# Editing a nanobody against a PqqD family chaperone

Our target is a PqqD family peptide modification chaperone from an unclassified Sphingomonas, and the sequence we use may be just one domain of it. The site lies where strands meet helices, with a hydrophobic patch bordered by acidic side chains.

Here is the target: MVLGPDSCISRNGDILHSAIGDETVMMSVAAGEFYDLDPVAGRIWQLLEVPGTVAQLRDRLCAEFEVDPATCEADVLLFLGELQALDLVRVVAS

And here is our starting binder, a 114-residue nanobody: QVQLVETGGGLVQPGGSLRLSCTASGFPFSEYAMTWYRQAPGKQRELVAVIYASGHITNYTDSVRGRFTISRDNTKNMVYLQMNSLKPEDTAVYYCNVYGGDSWGQGTQVTVSS

Backbone model:
């Protein structure tokens, strides 16, 4: 599914997660897979403790990391698309 | 055409470390998930690790989790595999590829022996 700025994103509630050092380890019981998220990806996961739109996540991350807005938006969209494809997050009604 | 060149293999004692490198060309590298596979003599090629296009998400087969680290550099079209705490059962020819790809390089031999 193509994500837009108004798309509301939430964690998949069936995903287990834990912080190990500066990384986040996630387990999908349904897929039988473990995924490792680096600190940037882990921060997005933390922000998704509460559902948020793509625009909200972009703005928060770009304020926290010193990267130009266009590069930051492209990275966030690519990463969120990867999370959605792996069923770690879902688009929800807001 | 897709070309993949693996380097960095060698002979190492158990508990040792190696860092494998993969140079990729012939496709838009930064748009694809990349993998390391390995094949021991007489066995089928098995998946070792995956790194997704963003570089922020990785996955590992159970037997290497915690010991191996996959990484990528999208500016150099490079994929790496840092292998620590090596065991004899890690002995194999190691290959990189595009996730789901069917073009293979020559691979690089890793031998773990006392």
């Amino acid at each position: 599914m193509v994500l837009g700025p108004d798309s509301c994103i939430s964690r998949n509630g069936d995903i287990l997660h834990s912080a190990i050092g500066d990384e986040t380890v996630m387990m999908s019981v349904a897929a039988g897979e473990f995924y490792d998220l680096d600190p940037v990806a882990g921060r997005i996961w933390q922000l998704l403790e509460v559902p948020g739109t793509v625009a909200q996540l972009r703005d928060r991350l770009c304020a926290e990391f010193e990267v130009d807005p266009a590069t930051c938006e492209a990275d966030v969209l690519l990463f969120l698309g990867e999370l959605q494809a792996l069923d770690l997050v879902r688009v929800v009604a807001s | 055409q897709v070309q993949l060149v693996e380097t960095g293999g060698g002979l190492v004692q158990p508990g040792g470390s190696l860092r494998l490198s993969c140079t990729a060309s012939g496709f838009p590298f930064s748009e694809y998930a990349m993998t390391w596979y390995r094949q021991a003599p007489g066995k089928q090629r098995e998946l070792v690790a995956v790194i997704y296009a963003s570089g922020h998400i990785t996955n590992y087969t159970d037997s290497v989790r915690g010991r191996f680290t996959i990484s990528r550099d999208n500016t150099k079209n490079m994929v790496y595999l840092q292998m620590n705490s090596l065991k004899p059962e890690d002995t194999a020819v190691y290959y990189c590829n595009v996730y789901g790809g069917d073009s293979w390089g020559q691979g690089t031999q890793v031998t773990v022996s006392s």

Numbering runs sequentially along each chain, without an antibody scheme. Every structure and binding effect we discuss is computed, and none is measured.

On the target, E33, F34, Y35 and D36 lie along a strand, D38 sits in a loop, and helices supply V40, A41, L78, F79, E82, L83 and L86. The nanobody meets them mainly through CDR2, from Y52 to N59, helped by framework residues Y60 and R65. Each mutant is made from, and compared with, the best design so far, which we'll call the parent sequence.

## T58S/N59R

The short version for T58S/N59R: better predicted binding. Binder position 58 hydrogen-bonds to target D36 backbone to backbone, so it can lose threonine's methyl group and keep that bond. Next door, N59 has a hydrogen bond to target E33, whereas the longer, positive arginine makes a salt bridge and lies against both E33 and Y35. Binder S54 also picks up contact with target F79.

The charge pair is a plausible reason for the gain, but the edits arrive together, so we can't divide the credit. Both go into the parent sequence.

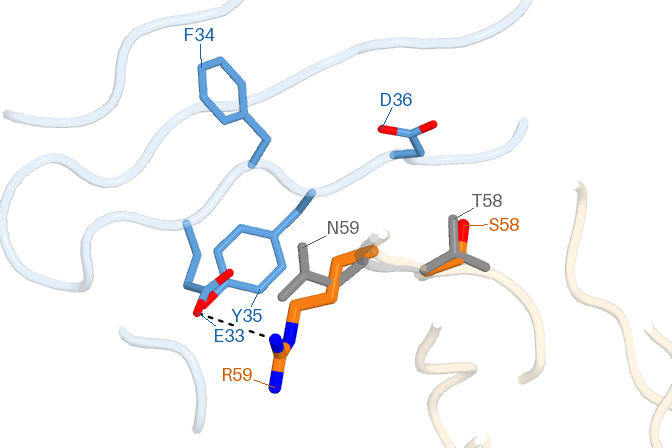
T58S/N59R is shown with old side chains in gray, new ones in orange, and target E33, F34, Y35 and D36 in blue. Each close-up shows one of several predicted models, with close polar atoms joined by dashes; the text counts only contacts that most of the models share.

## H56N/S58K

A quick pass on H56N/S58K: it seems to hurt modelled binding. In the parent sequence, H56 hydrogen-bonds to target D38 and D75 and nestles against V40, A41 and F79. The smaller asparagine holds on to D38 and F79 but loses the others. Lysine at 58 keeps the backbone bond and adds no contact. The thinner fit at 56 may be the cause, though either edit could contribute.

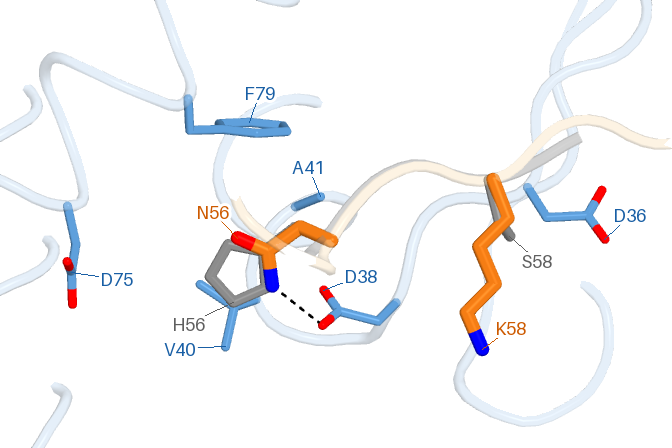
H56N/S58K appears with target D36, D38, V40, A41, D75 and F79.

## S54N

For the S54N mutant, we'd expect binding to be far weaker than the parent sequence's. Binder S54 hydrogen-bonds to target E82 through both its backbone and its hydroxyl, while touching L78 and F79. Asparagine still touches F79 and E82, but both bonds and the L78 contact disappear, and binder H56 loses its bond to target D75. The amide is polar too, but it probably takes too much room this close to the helix.

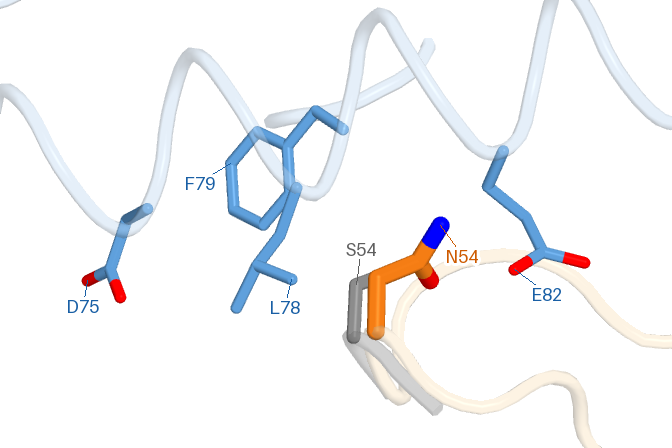
S54N appears with target D75, L78, F79 and E82.

## S54R

In short, S54R is predicted to bind worse. Arginine reaches target D75 for a salt bridge and keeps the backbone bond to E82. But serine's side-chain bond to E82 goes, as do its F79 contact and the bond from binder H56 to D75. Apparently a new salt bridge doesn't repay the network it displaces, and serine stays.

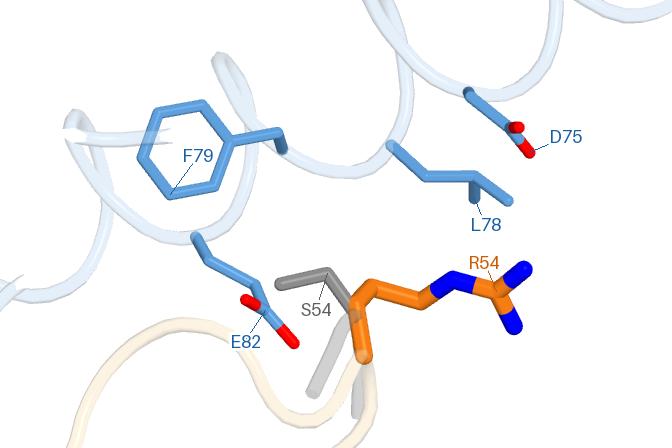
S54R is drawn beside target D75, L78, F79 and E82.

## I57L

A quick look at I57L: it seems to help predicted binding. Binder I57 rests on a hydrophobic patch formed by target Y35, F79, L83 and L86. Leucine keeps only Y35 and L83, while binder Y52 gains contact with target E82.

The contacts alone don't explain the improvement. Leucine is the same size but branches farther from the backbone, which may let CDR2 settle more comfortably. The parent sequence now carries I57L/T58S/N59R.

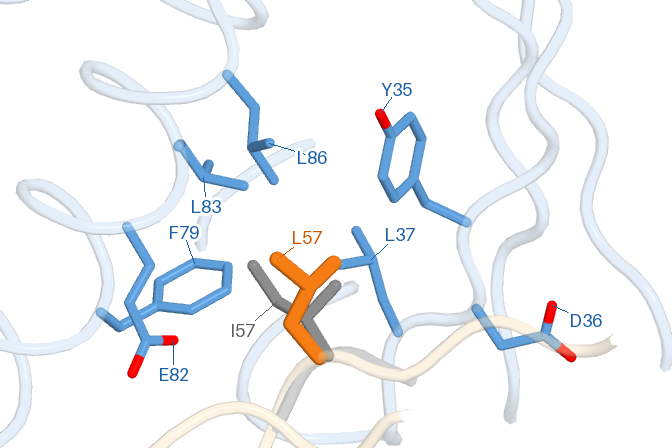
I57L is shown among target Y35, F79, E82, L83 and L86.

## R59K

For R59K, we'd expect binding on par with the parent sequence's. Lysine preserves the salt bridge to target E33 and the contact with Y35, giving up only arginine's packing against E33. This suggests that what counts is a positive charge on a long side chain. With no clear gain, R59 stays.

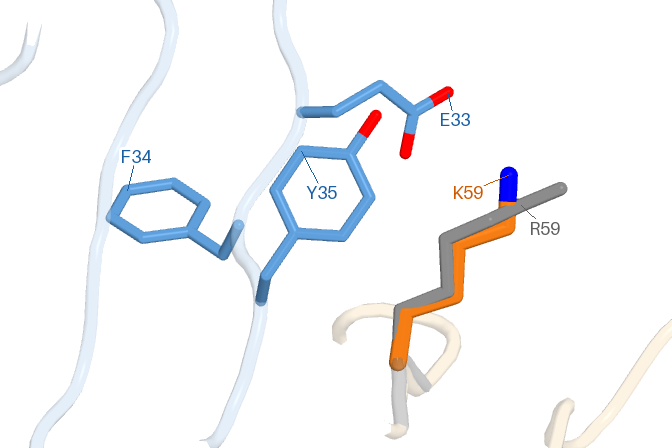
R59K appears with target E33, F34 and Y35.

## S58N

The short version for S58N: worse predicted binding. Serine and asparagine make the same backbone bond to target D36, so the contacts offer no explanation. One possibility is that asparagine is less comfortable in the extended shape needed to pair with the target's strand.

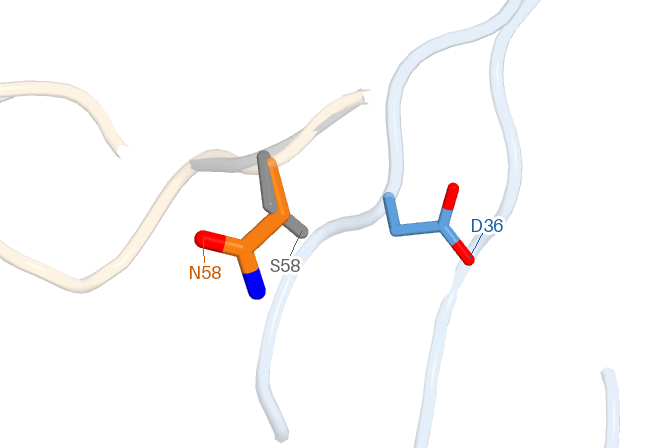
S58N is drawn next to target D36.

## A53N/L57N

A quick pass on A53N/L57N: it seems to hurt modelled binding badly. In the parent sequence, A53 touches target L78 and bonds to E82 through its backbone, while L57 sits against target Y35 and L83. The mutant can't be placed reliably, so we have no new contacts to read. Both edits put polar amides where nonpolar side chains meet hydrophobic surface, which is probably costly, but we can't say which matters more.

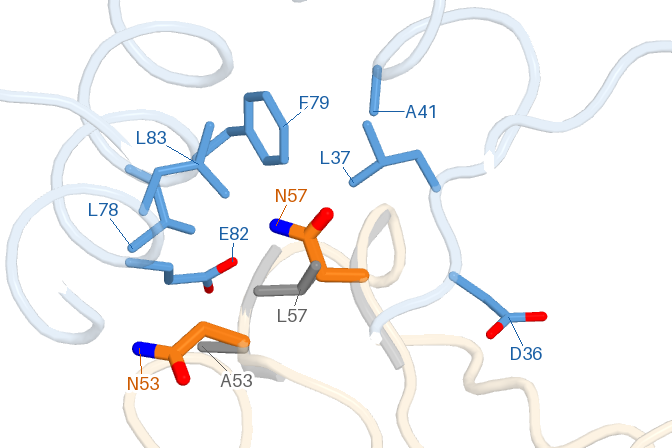
A53N/L57N is laid onto the parent sequence's pose, near target L37, L78, F79, E82 and L83.

## Y52R/G55E

For Y52R/G55E, we'd expect much weaker binding than the parent sequence's. Binder Y52 lies against target E82 and L86, and binder G55 only grazes target D38. No trustworthy arrangement emerges for the mutant. Glutamate could be repelled by D38 or strain a turn that needs glycine, and arginine may be a poor substitute for the aromatic ring, but these remain guesses.

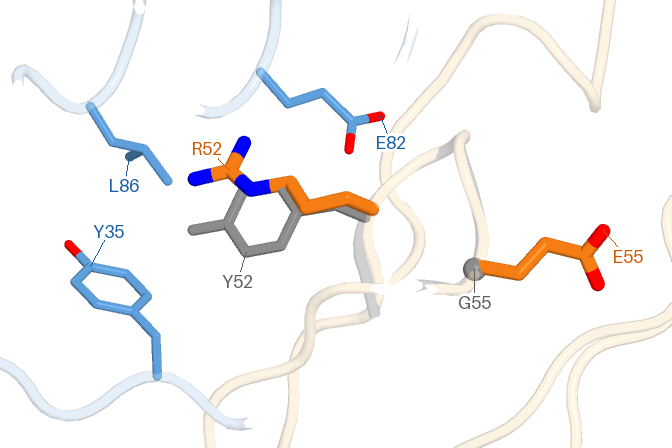
Y52R/G55E appears with target Y35, E82 and L86.

## S58N/R59F

In brief, S58N/R59F is predicted to bind far worse. The backbone bond at 58 survives, and phenylalanine still leans on target E33 and Y35, but it has no charge for a salt bridge. We've seen S58N alone give a smaller setback in this same parent sequence, so the extra loss points to R59F, most likely because E33 loses its partner.

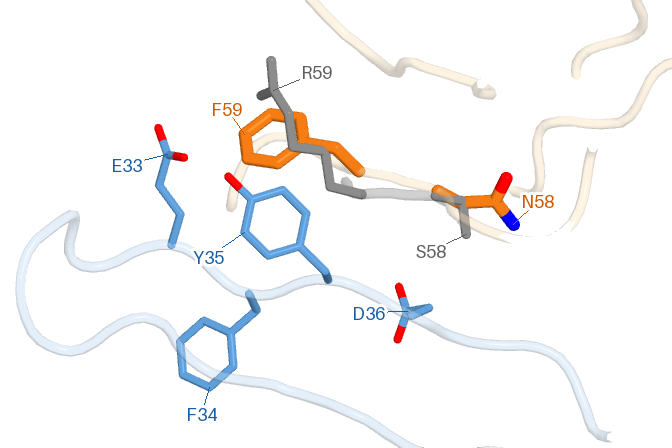
S58N/R59F is shown alongside target E33, F34, Y35 and D36.

## A53M/S54D

A quick look at A53M/S54D: predicted binding suffers heavily. In the parent sequence, both of these small residues touch target L78 and hydrogen-bond to E82. The mutant's position on the target is too uncertain to interpret. Aspartate would bring a negative charge up to E82, and methionine would add bulk against the helix, so either might unseat the loop.

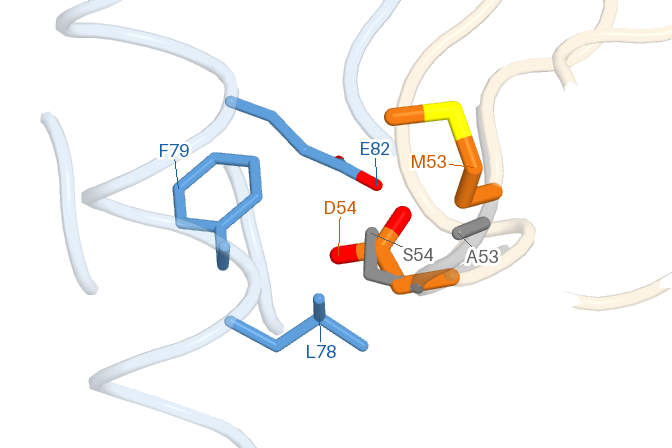
A53M/S54D appears with target L78, F79 and E82.

## H56Y/S58T

For H56Y/S58T, we'd expect binding far below the parent sequence's. Tyrosine keeps the backbone bond to target D38 and the packing against D38, V40, A41 and F79, but it loses histidine's side-chain hydrogen bonds to D38 and D75. Threonine restores the starting residue at 58, with the same backbone bond. A ring alone may not be enough at 56, although threonine could share the blame.

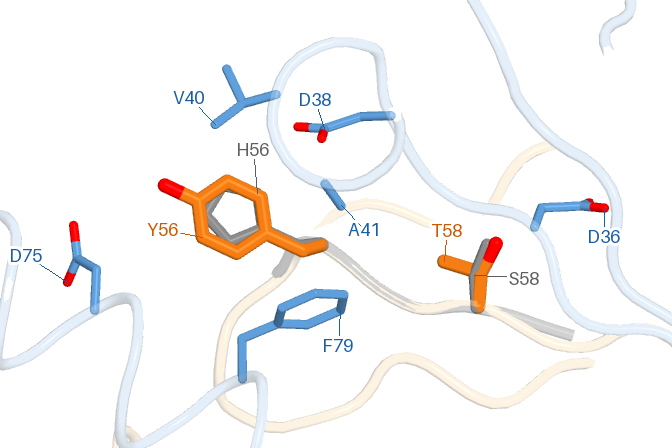
H56Y/S58T is drawn with target D36, D38, V40, A41, D75 and F79.

## Y52R/L57P

The short version for Y52R/L57P: much worse predicted binding. These edits replace the ring that touches target E82 and L86 and the leucine that touches Y35 and L83, and the resulting model has no dependable placement. Proline restricts the backbone and might disturb the bonds made by binder residues 56 and 58 on either side. Y52R again comes with a partner, so its own cost is unknown.

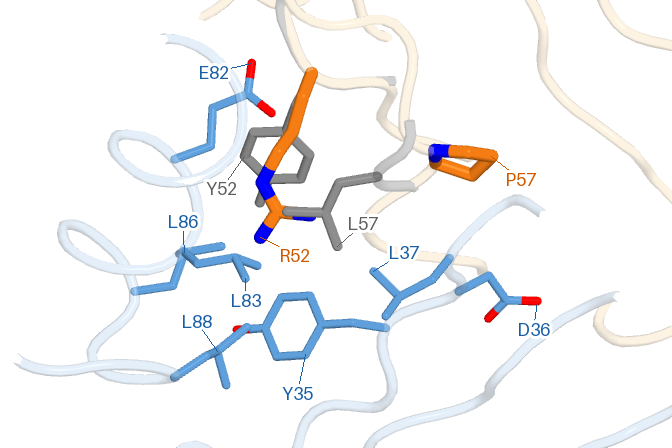
Y52R/L57P is overlaid on the parent sequence's pose, with target Y35, D36, E82, L83 and L86.

## S58L

A quick pass on S58L: it seems to weaken computed binding. Leucine keeps the backbone bond to target D36 and adds packing against that residue, while binder A53 loses touch with target L78. The added bulk may shift the loop. Taken with S58N, this suggests a preference for a small side chain here.

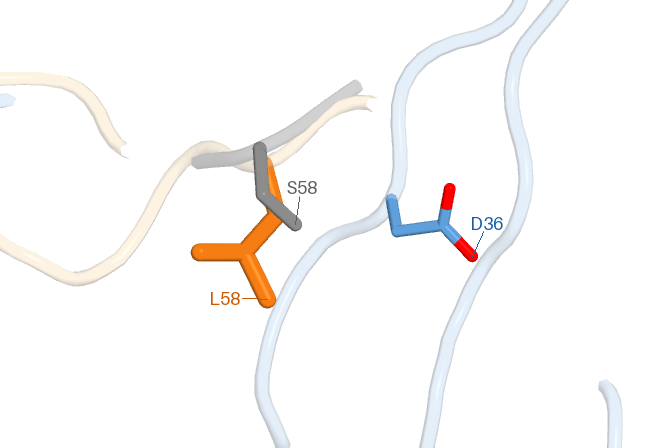
S58L appears beside target D36.

## L57K

For L57K, we'd expect far weaker binding than the parent sequence's. Leucine sits against target Y35 and L83, whereas with lysine we get no reliable picture of the complex. Because this edit comes alone, the loss belongs to position 57. The likely reason is the cost of burying a charge in a hydrophobic patch, even on a site with so many acidic residues.

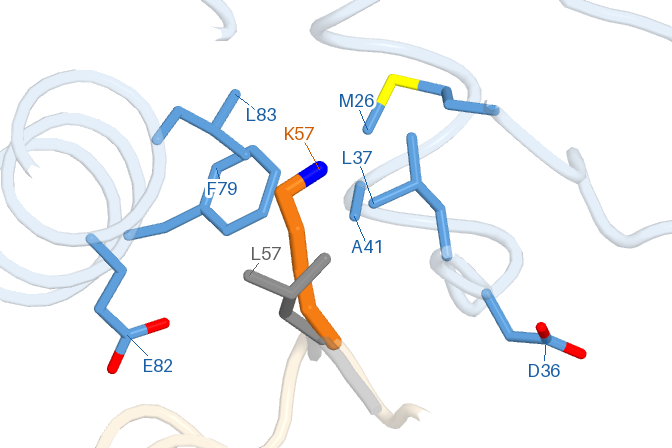
L57K is laid onto the parent sequence's pose, among target M26, L37, A41, F79 and L83.

## H56L

In short, H56L is predicted to bind worse. Leucine retains the backbone bond to target D38 and contact with A41 and F79. It loses the side-chain hydrogen bonds to D38 and D75, along with packing against D38 and V40. As in the other mutants at 56, the replacement appears to do only part of histidine's job, so H56 stays.

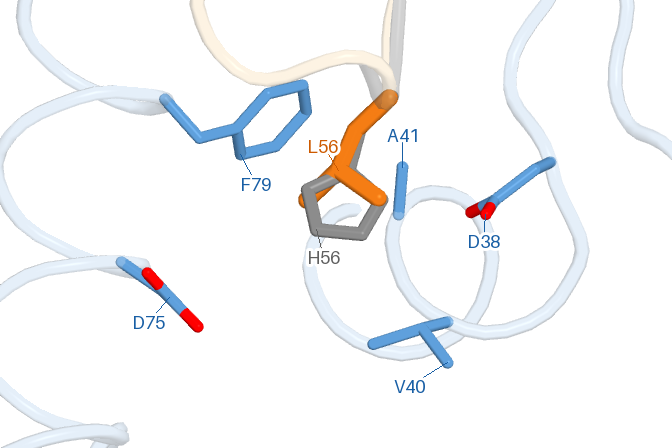
H56L is shown with target D38, V40, A41, D75 and F79.

## What this target wants

The best design overall is I57L/T58S/N59R, which is predicted to bind far better than the starting nanobody and has a confidently modelled interface.

Here is its sequence: QVQLVETGGGLVQPGGSLRLSCTASGFPFSEYAMTWYRQAPGKQRELVAVIYASGHLSRYTDSVRGRFTISRDNTKNMVYLQMNSLKPEDTAVYYCNVYGGDSWGQGTQVTVSS

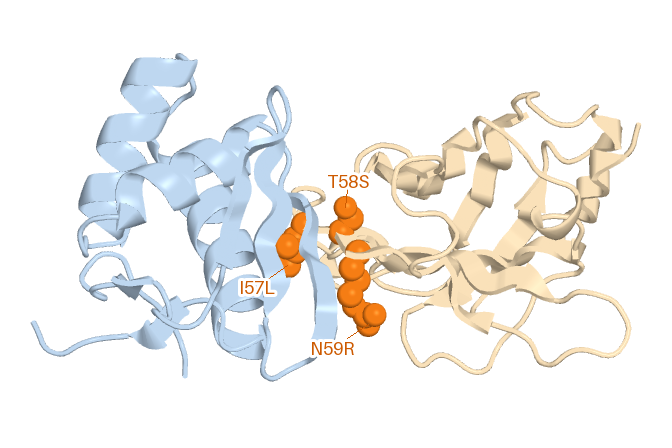
The whole final complex shows the target in pale blue and the binder in pale orange, with the I57L/T58S/N59R side chains as orange spheres.

The predictions favor a CDR2 whose backbone pairs with target D36 and D38, with side chains matched to each part of the site. They favor leucine at binder position 57 for the hydrophobic patch, and arginine or lysine at 59 for target E33. At binder 54, they prefer a small serine that hydrogen-bonds to target E82. At 56 they prefer histidine, which combines packing with bonds to target D38 and D75, and at 58 a compact serine.

Binder Y52, A53 and G55 are reasonable to keep, though we only see them changed in pairs of edits. Framework Y60 and R65, never edited, support the interface at target D36, with R65 also holding F34.

What the predictions discourage is a charge at 57, larger side chains at 54 or 58, and giving up either the hydrogen bonds at 56 or the positive charge at 59. Even on this acidic site, they reward a positive charge only where it fits without disturbing the contacts around it.